Interviewer: What is the target, and where is the site?

Designer: It is a YgiT-type zinc finger domain protein from Oscillospiraceae. The site spans cysteine-bearing loops, neighboring strands and part of a helix.

Interviewer: The target sequence is: MGCFFCKGTLKNSFTNHVVNLQNCIIIIKNVPCEECTQCGETFYSDDVAEQLEEIVNKFKKMVRDVAIFDYANMVA

The starting nanobody is: QVKLEESGGGSVQAGGSLRLSCAASGHVSSNASMGWFRQVPGKEREGVARIRRVNGDTWYADSVRDRFTISQDNAKNTVYLQMNSLKLEDTAIYYCTLRDPLSPYYSEDDYVWGQGTQVTVSS

A model of the two together, with the target as the first chain:
Amino acid sequence: MGCFFCKGTLKNSFTNHVVNLQNCIIIIKNVPCEECTQCGETFYSDDVAEQLEEIVNKFKKMVRDVAIFDYANMVA
Amino acid sequence: QVKLEESGGGSVQAGGSLRLSCAASGHVSSNASMGWFRQVPGKEREGVARIRRVNGDTWYADSVRDRFTISQDNAKNTVYLQMNSLKLEDTAIYYCTLRDPLSPYYSEDDYVWGQGTQVTVSS
Repeated sequence: MGCFFCKGTLKNSFTNHVVNLQNCIIIIKNVPCEECTQCGETFYSDDVAEQLEEIVNKFKKMVRDVAIFDYANMVA
Repeated sequence: QVKLEESGGGSVQAGGSLRLSCAASGHVSSNASMGWFRQVPGKEREGVARIRRVNGDTWYADSVRDRFTISQDNAKNTVYLQMNSLKLEDTAIYYCTLRDPLSPYYSEDDYVWGQGTQVTVSS
């Protein structure tokens, strides 16, 4: 399946996921995704999207300023 | 949950300019991209331009590169499409879109869509 936006080819890649909350910033590094080789649009699988939401929900009340996590460390 | 409000469409002579605006209401993720599709009746929608909220990265379809400019004002959750040197073939319905990569369907269902605004270019 190609990129819906520009119809380019997708490749397996990694990206950094940034969540700006009112009192903190949570950064999750090295998140697996597919990336369009033409336009750079990124797509998370259902499993990855669910894991990202769980990580953010777990830590959003605990982090005061900035936290940086590595995705593989949070799911392994 | 997020709604998009478009403005700026209309009619213009070839060679002219228009500026489209699109404001998002509600919470917009830092990882979201906003952009524009267009559709000529009887044809599939095509991506025109998009901008990433987090870093301002832009992309343009080849057919509009160097003529259209997408920009954003993140304080207002608004994107703009400046369309210069308009051609007859730019006539279409233009749809503002927003996509959060957490929406995992690889389809138009991943996008929030505006109602569309008509752009008509005449000779």

How should we read the results?

Designer: The structures are models, and every effect on binding is predicted, not measured. Numbering is sequential, without an antibody scheme. Mutated residues are always the binder's, and their contact partners the target's.

Interviewer: What does N31G/S33R do?

Designer: In CDR1, Asn31 hydrogen-bonds to His17 and the Val18 backbone, and Ser33 to Glu41. Predicted affinity is about unchanged. Arg33 gains a Glu41 salt bridge and a Thr42 bond, perhaps offsetting the contacts Gly31 loses.

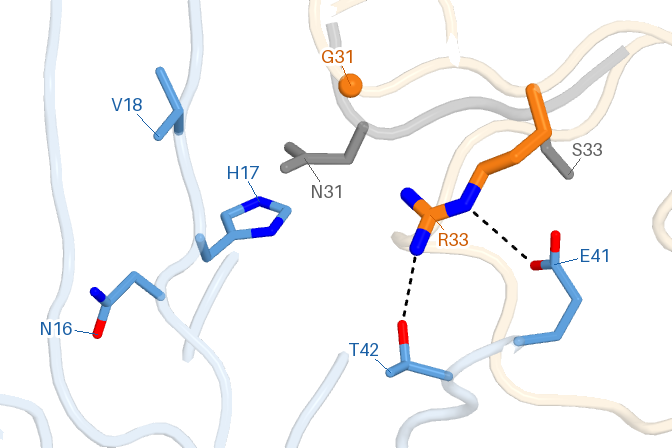
N31G/S33R near target His17, Val18 and Glu41, with old side chains gray, new ones orange and target residues blue. Here and below, any dashes link polar atoms that lie close in one sampled model; the text follows the consensus of the predictions, so the two can differ.

Interviewer: And S33A/P101Q/L102G?

Designer: Ser33 bonds to Glu41; in CDR3, Pro101 touches Tyr44, and Leu102 nestles among His17, Tyr44, Ala49 and Leu52. The mutant roughly ties. Most of those contacts vanish, though Gln101's new Thr42 bond may compensate.

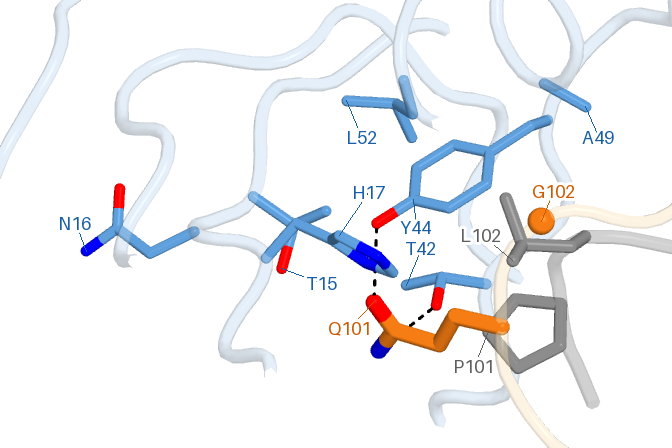
P101Q/L102G near target Thr42, Tyr44 and Leu52.

Interviewer: What about S30F/N31D/D100E?

Designer: Ser30 bonds to Asn20 and Asn31 to His17 and Val18; Asp100 has no steady partner. Predicted affinity stays similar. None of the replacements makes steady contact, so the contacts leave this unexplained.

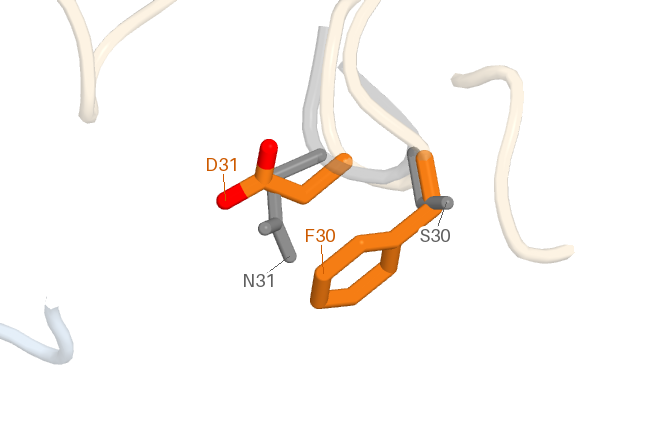
S30F/N31D, with the old binder overlaid on the new pose.

Interviewer: S33R/E108R?

Designer: Ser33 bonds to Glu41, and CDR3's Glu108 leans on Phe4. The calculation is indifferent, so the start remains the incumbent. Arg108 still reaches Phe4, while Arg33's Glu41 salt bridge may balance lost CDR1 bonds.

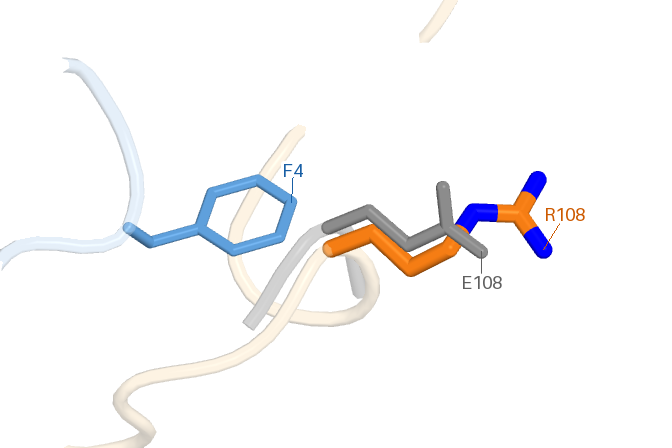
E108R beside target Phe4.

Interviewer: How does R52K/R99H fare?

Designer: CDR2's Arg52 bonds to the Gly40 backbone. CDR3's Arg99 pairs with Glu41, touches Phe43 and bonds to the Thr42 backbone. Predicted affinity increases, making this the incumbent. Both backbone bonds and the Phe43 contact survive, although positions 50 and 99 lose their Glu41 salt bridges. Smaller side chains may ease crowding among positive charges.

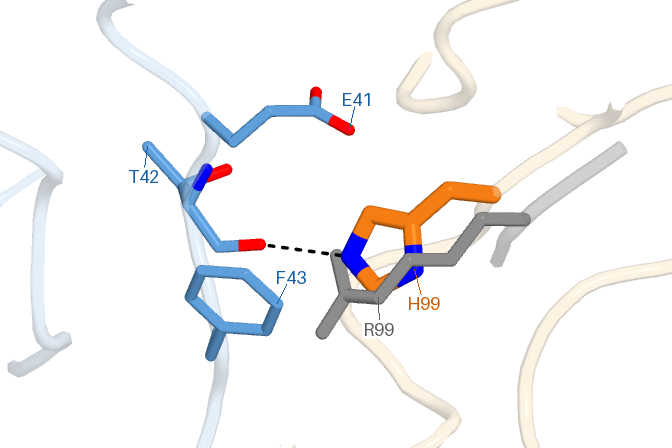
R99H near target Glu41, Thr42 and Phe43.

Interviewer: And N31Q/R50K?

Designer: Asn31 bonds to His17 and Val18; CDR2's Arg50 touches Phe5 and Glu41 and bonds to the Cys39 backbone. This is a predicted loss. Lys50 adds a Glu41 salt bridge, but Gln31 loses both bonds, perhaps being too long.

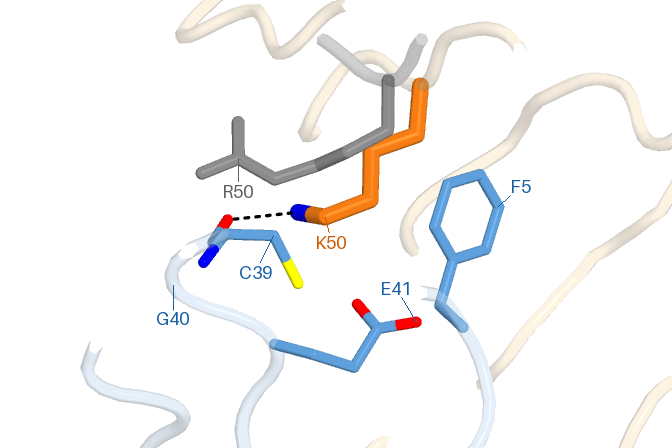
R50K near target Phe5, Cys39 and Glu41.

Interviewer: N31V/Y105I?

Designer: Asn31 holds those same bonds, while CDR3's Tyr105 grazes Phe43 and Asp46. Predicted affinity is lower. Ile105 rests against Phe43 and Val31 against His17, but valine's side chain cannot hydrogen-bond, a plausible cost.

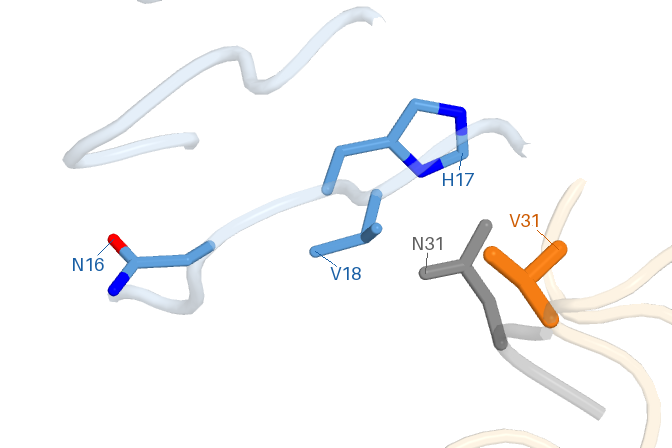
N31V near target His17 and Val18.

Interviewer: What about N31S/R50K/E108N?

Designer: Asn31 engages His17 and Val18, Arg50 meets Phe5, Cys39 and Glu41, and Glu108 touches Phe4. The calculation disfavors it. Lys50 pairs with Glu41, but Ser31 only brushes His17 and Asn108 leaves Phe4; either loss could matter.

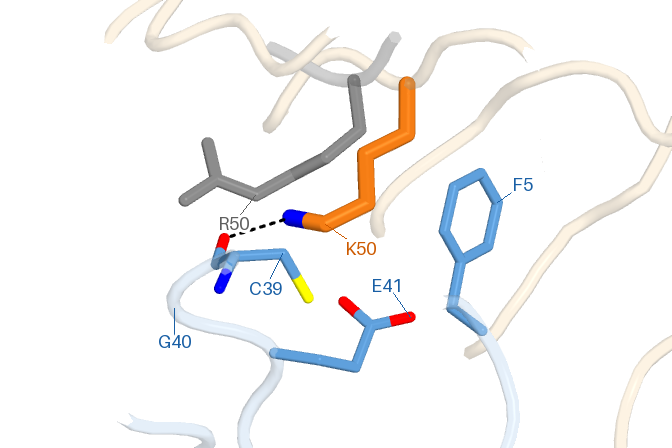
R50K beside target Phe5, Cys39 and Glu41.

Interviewer: W59N/H99W?

Designer: CDR2's Trp59 covers Phe5, Cys6, Gln38 and Cys39, and His99 meets Thr42 and Phe43. Predicted affinity decreases sharply, and no reliable pose emerges. Removing one broad ring and crowding in another could each spoil the fit.

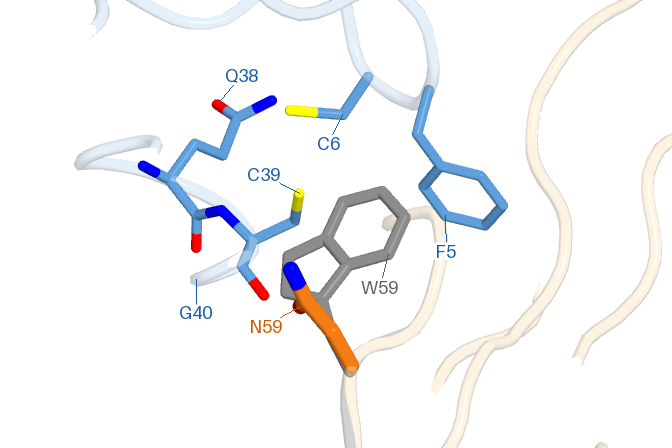
W59N overlaid on the earlier pose, near target Phe5, Cys6 and Gln38.

Interviewer: And K52Y/P101N/Y111H?

Designer: Lys52 bonds to Gly40 and Pro101 to Tyr44, both through the target's backbone; CDR3's Tyr111 touches Phe4 and bonds to Glu41. The predicted loss is large. The binder cannot be placed confidently, possibly because several anchors change together.

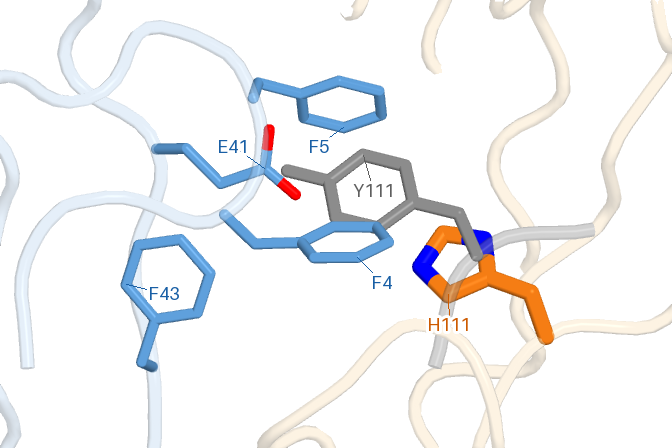
Y111H near target Phe4 and Glu41.

Interviewer: P101E/L102R?

Designer: Pro101 lies against Tyr44, and Leu102 against the patch around Ala49 and Leu52. The mutant is far inferior by the score. Its pose is uncertain, but charges probably suit this largely nonpolar surface poorly.

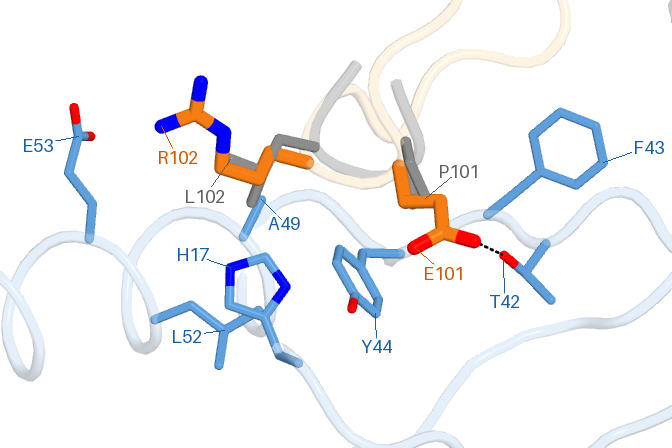
P101E/L102R near target Tyr44, Ala49 and Leu52.

Interviewer: What does R50K/P104G do?

Designer: Arg50 meets Phe5, Cys39 and Glu41, while CDR3's Pro104 skims Asp46. Predicted affinity is higher, and this becomes the incumbent. Lys50 pairs with Glu41, and binder Tyr105 settles against Leu10, Glu41 and Thr42. Glycine may let the loop rearrange, though neither mutation is isolated.

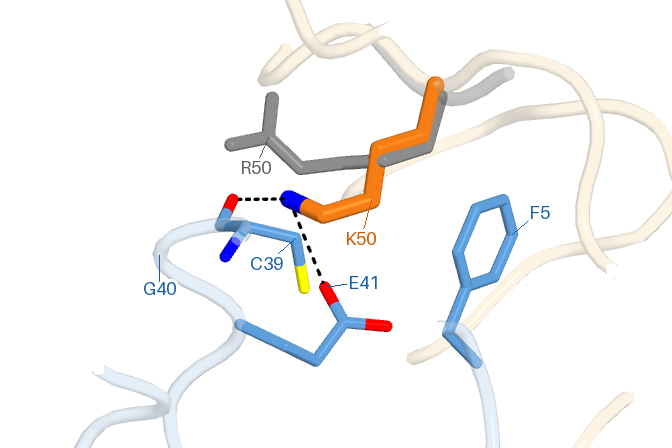
R50K with target Phe5, Cys39 and Glu41.

Interviewer: V54I/Y105K/S107G?

Designer: CDR2's Val54 grazes Val18, and CDR3's Ser107 grazes Phe4. Tyr105 now has broad contacts, including Leu10, Glu34 and Phe43. A predicted gain makes this the incumbent. Ile54's extra carbon rests on Val18, Lys105 forms a Glu34 salt bridge, and Gly107 stays peripheral. Together they may outweigh the lost ring.

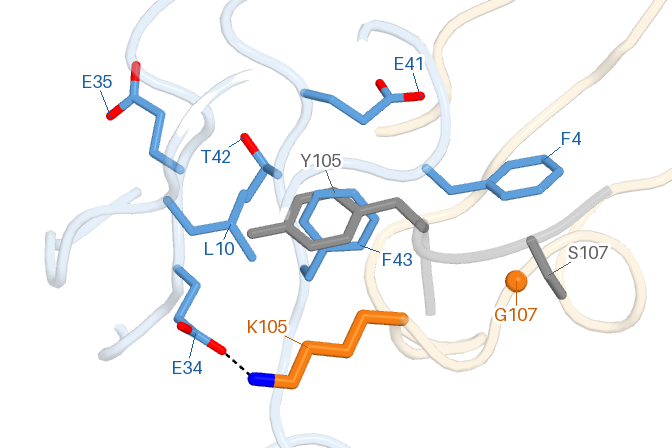
Y105K/S107G near target Phe4, Glu34 and Phe43.

Interviewer: And K52R/H99R?

Designer: Lys52 bonds to Gly40, and His99 lies against Glu41 and Phe43. Predicted affinity decreases. The arginines add polar contacts with Glu41 and Thr42, yet binder Lys105 loses its salt bridge, suggesting their bulk disturbs CDR3.

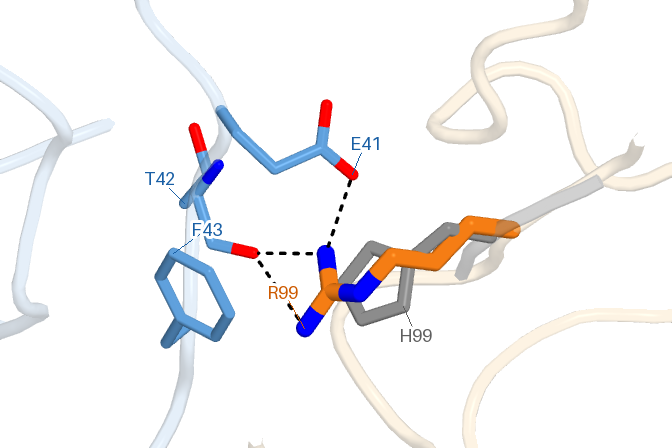
H99R near target Glu41, Thr42 and Phe43.

Interviewer: K50R/N55D/G107S?

Designer: Lys50 touches Phe5 and Cys39 and pairs with Glu41; CDR2's Asn55 lacks steady contacts, and Gly107 brushes Phe4. The mutant is inferior by the score. Arg50 loses the salt bridge, and Asp55 adds negative charge against an acidic target; either might contribute.

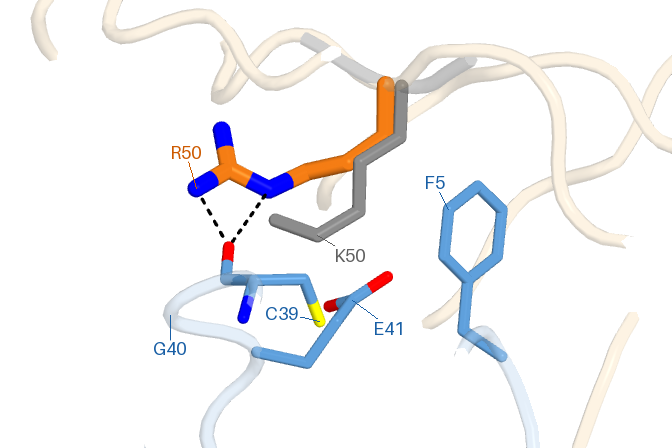
K50R near target Phe5, Cys39 and Glu41.

Interviewer: What about K50R/L102F/Y106W?

Designer: Lys50 pairs with Glu41, Leu102 occupies its nonpolar patch, and CDR3's Tyr106 bonds to Asp46. Predicted affinity is much lower. Arg50 drops the salt bridge, Phe102 trades His17 for Glu53, and Trp106 moves onto Met1 and Leu10. The larger rings may fit poorly.

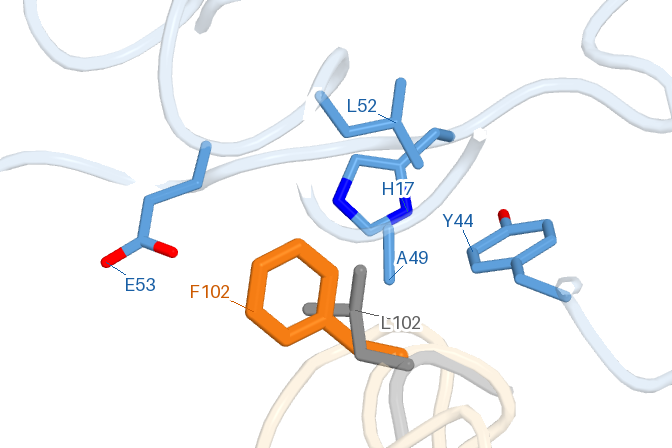
L102F near target His17, Tyr44 and Glu53.

Interviewer: H99Y/Y106P/Y111F?

Designer: His99 touches Glu41 and Phe43, Tyr106 bonds to Asp46, and Tyr111 to Glu41. The calculation strongly disfavors it. Tyr99 keeps its neighbors and Pro106 meets Phe4 and Phe43, but both hydrogen bonds disappear. The missing hydroxyls or a proline-distorted loop could be responsible.

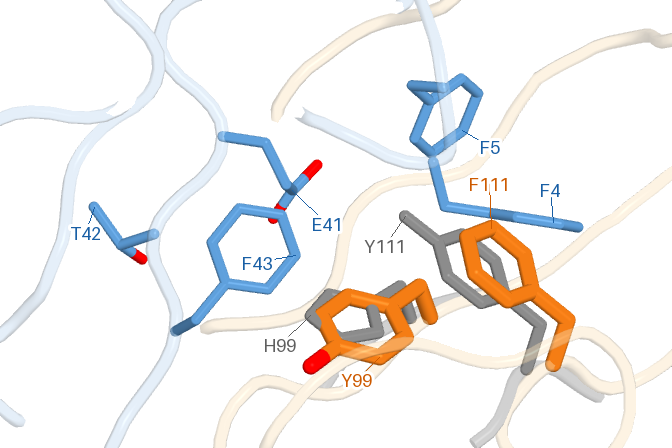
H99Y/Y111F near target Phe4, Glu41 and Phe43.

Interviewer: And K50R/D57S/D110G?

Designer: Lys50 pairs with Glu41; Asp57 in CDR2 and Asp110 in CDR3 have no steady partners. The calculation favors it, so it becomes the incumbent. Arg50 loses the salt bridge and Ser57 and Gly110 stay unengaged, while binder Tyr106 gains Glu34 and Phe43. Shedding negative charge may help, as may loop flexibility.

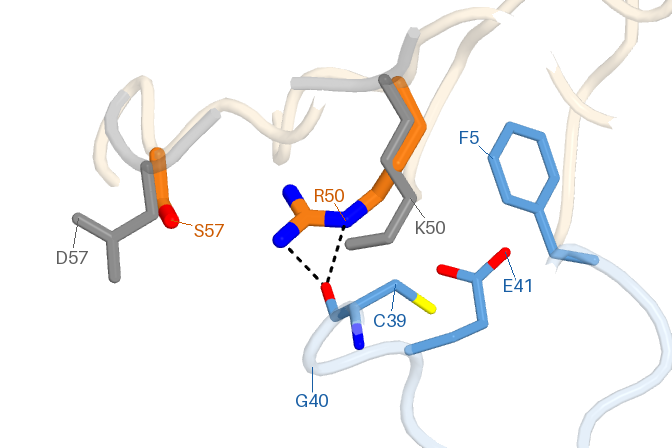
K50R/D57S with target Phe5, Cys39 and Glu41.

Interviewer: R50Y/H99F/L102S?

Designer: Arg50 meets Phe5 and the Cys39 backbone, His99 spans Glu41 to Phe43, and Leu102 fills its patch. There is a large predicted loss. Tyr50 loses the backbone bond, Phe99 shifts to Phe4, and Ser102 bonds to Asp46 instead, suggesting a displaced interface.

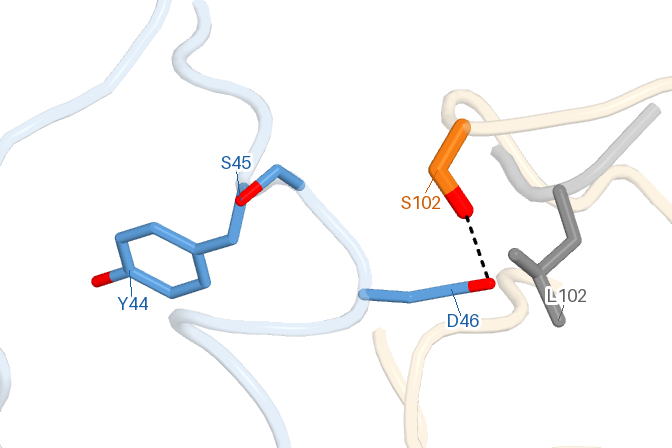
L102S near target Tyr44 and Asp46, with the old binder overlaid on the new pose.

Interviewer: Which design leads overall?

Designer: The one carrying R52K/V54I/D57S/R99H/P104G/Y105K/S107G/D110G, with position 50 back to arginine. Its predicted affinity is far higher than the start's, and its interface is confidently modeled.

Its sequence is: QVKLEESGGGSVQAGGSLRLSCAASGHVSSNASMGWFRQVPGKEREGVARIKRINGSTWYADSVRDRFTISQDNAKNTVYLQMNSLKLEDTAIYYCTLHDPLSGKYGEDGYVWGQGTQVTVSS

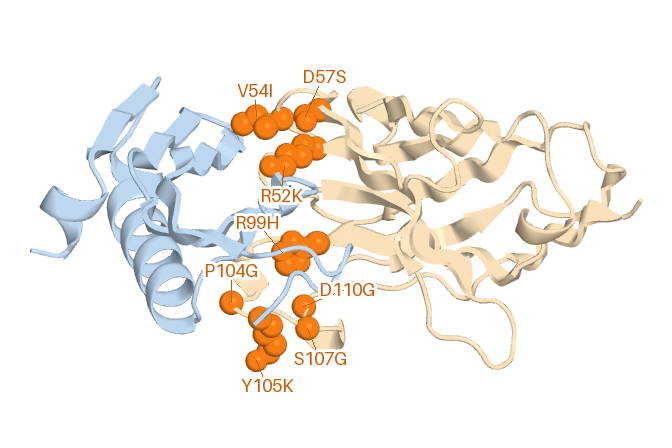
The final complex, target pale blue and binder pale orange, with changed side chains as orange spheres.

Interviewer: What does this target want from a binder?

Designer: The predictions favor aromatic cover for target Phe4 and Phe5, supplied by binder Trp59, Tyr111 and framework Phe37 and Trp113. They favor modest nonpolar side chains elsewhere: binder Pro101 and Leu102 around target Tyr44, and Ile54 against target Val18.

The favored polar contacts run from binder Asn31 to His17, Tyr106 to Glu34, and Ser33 and Tyr111 to Glu41. Binder Lys52 and His99 together beat the arginine pair in two backgrounds, while position 50 accepts lysine or arginine to reach the target's Cys39 backbone. Extra CDR3 glycines and fewer aspartates accompany predicted gains.

The predictions argue against large aromatics at binder position 99, charges at 101 and 102, or replacing Trp59 or Tyr111. Those warnings come from combined mutations, so individual blame remains uncertain; even Asn31 and Leu102 can be lost in some combinations with little predicted change.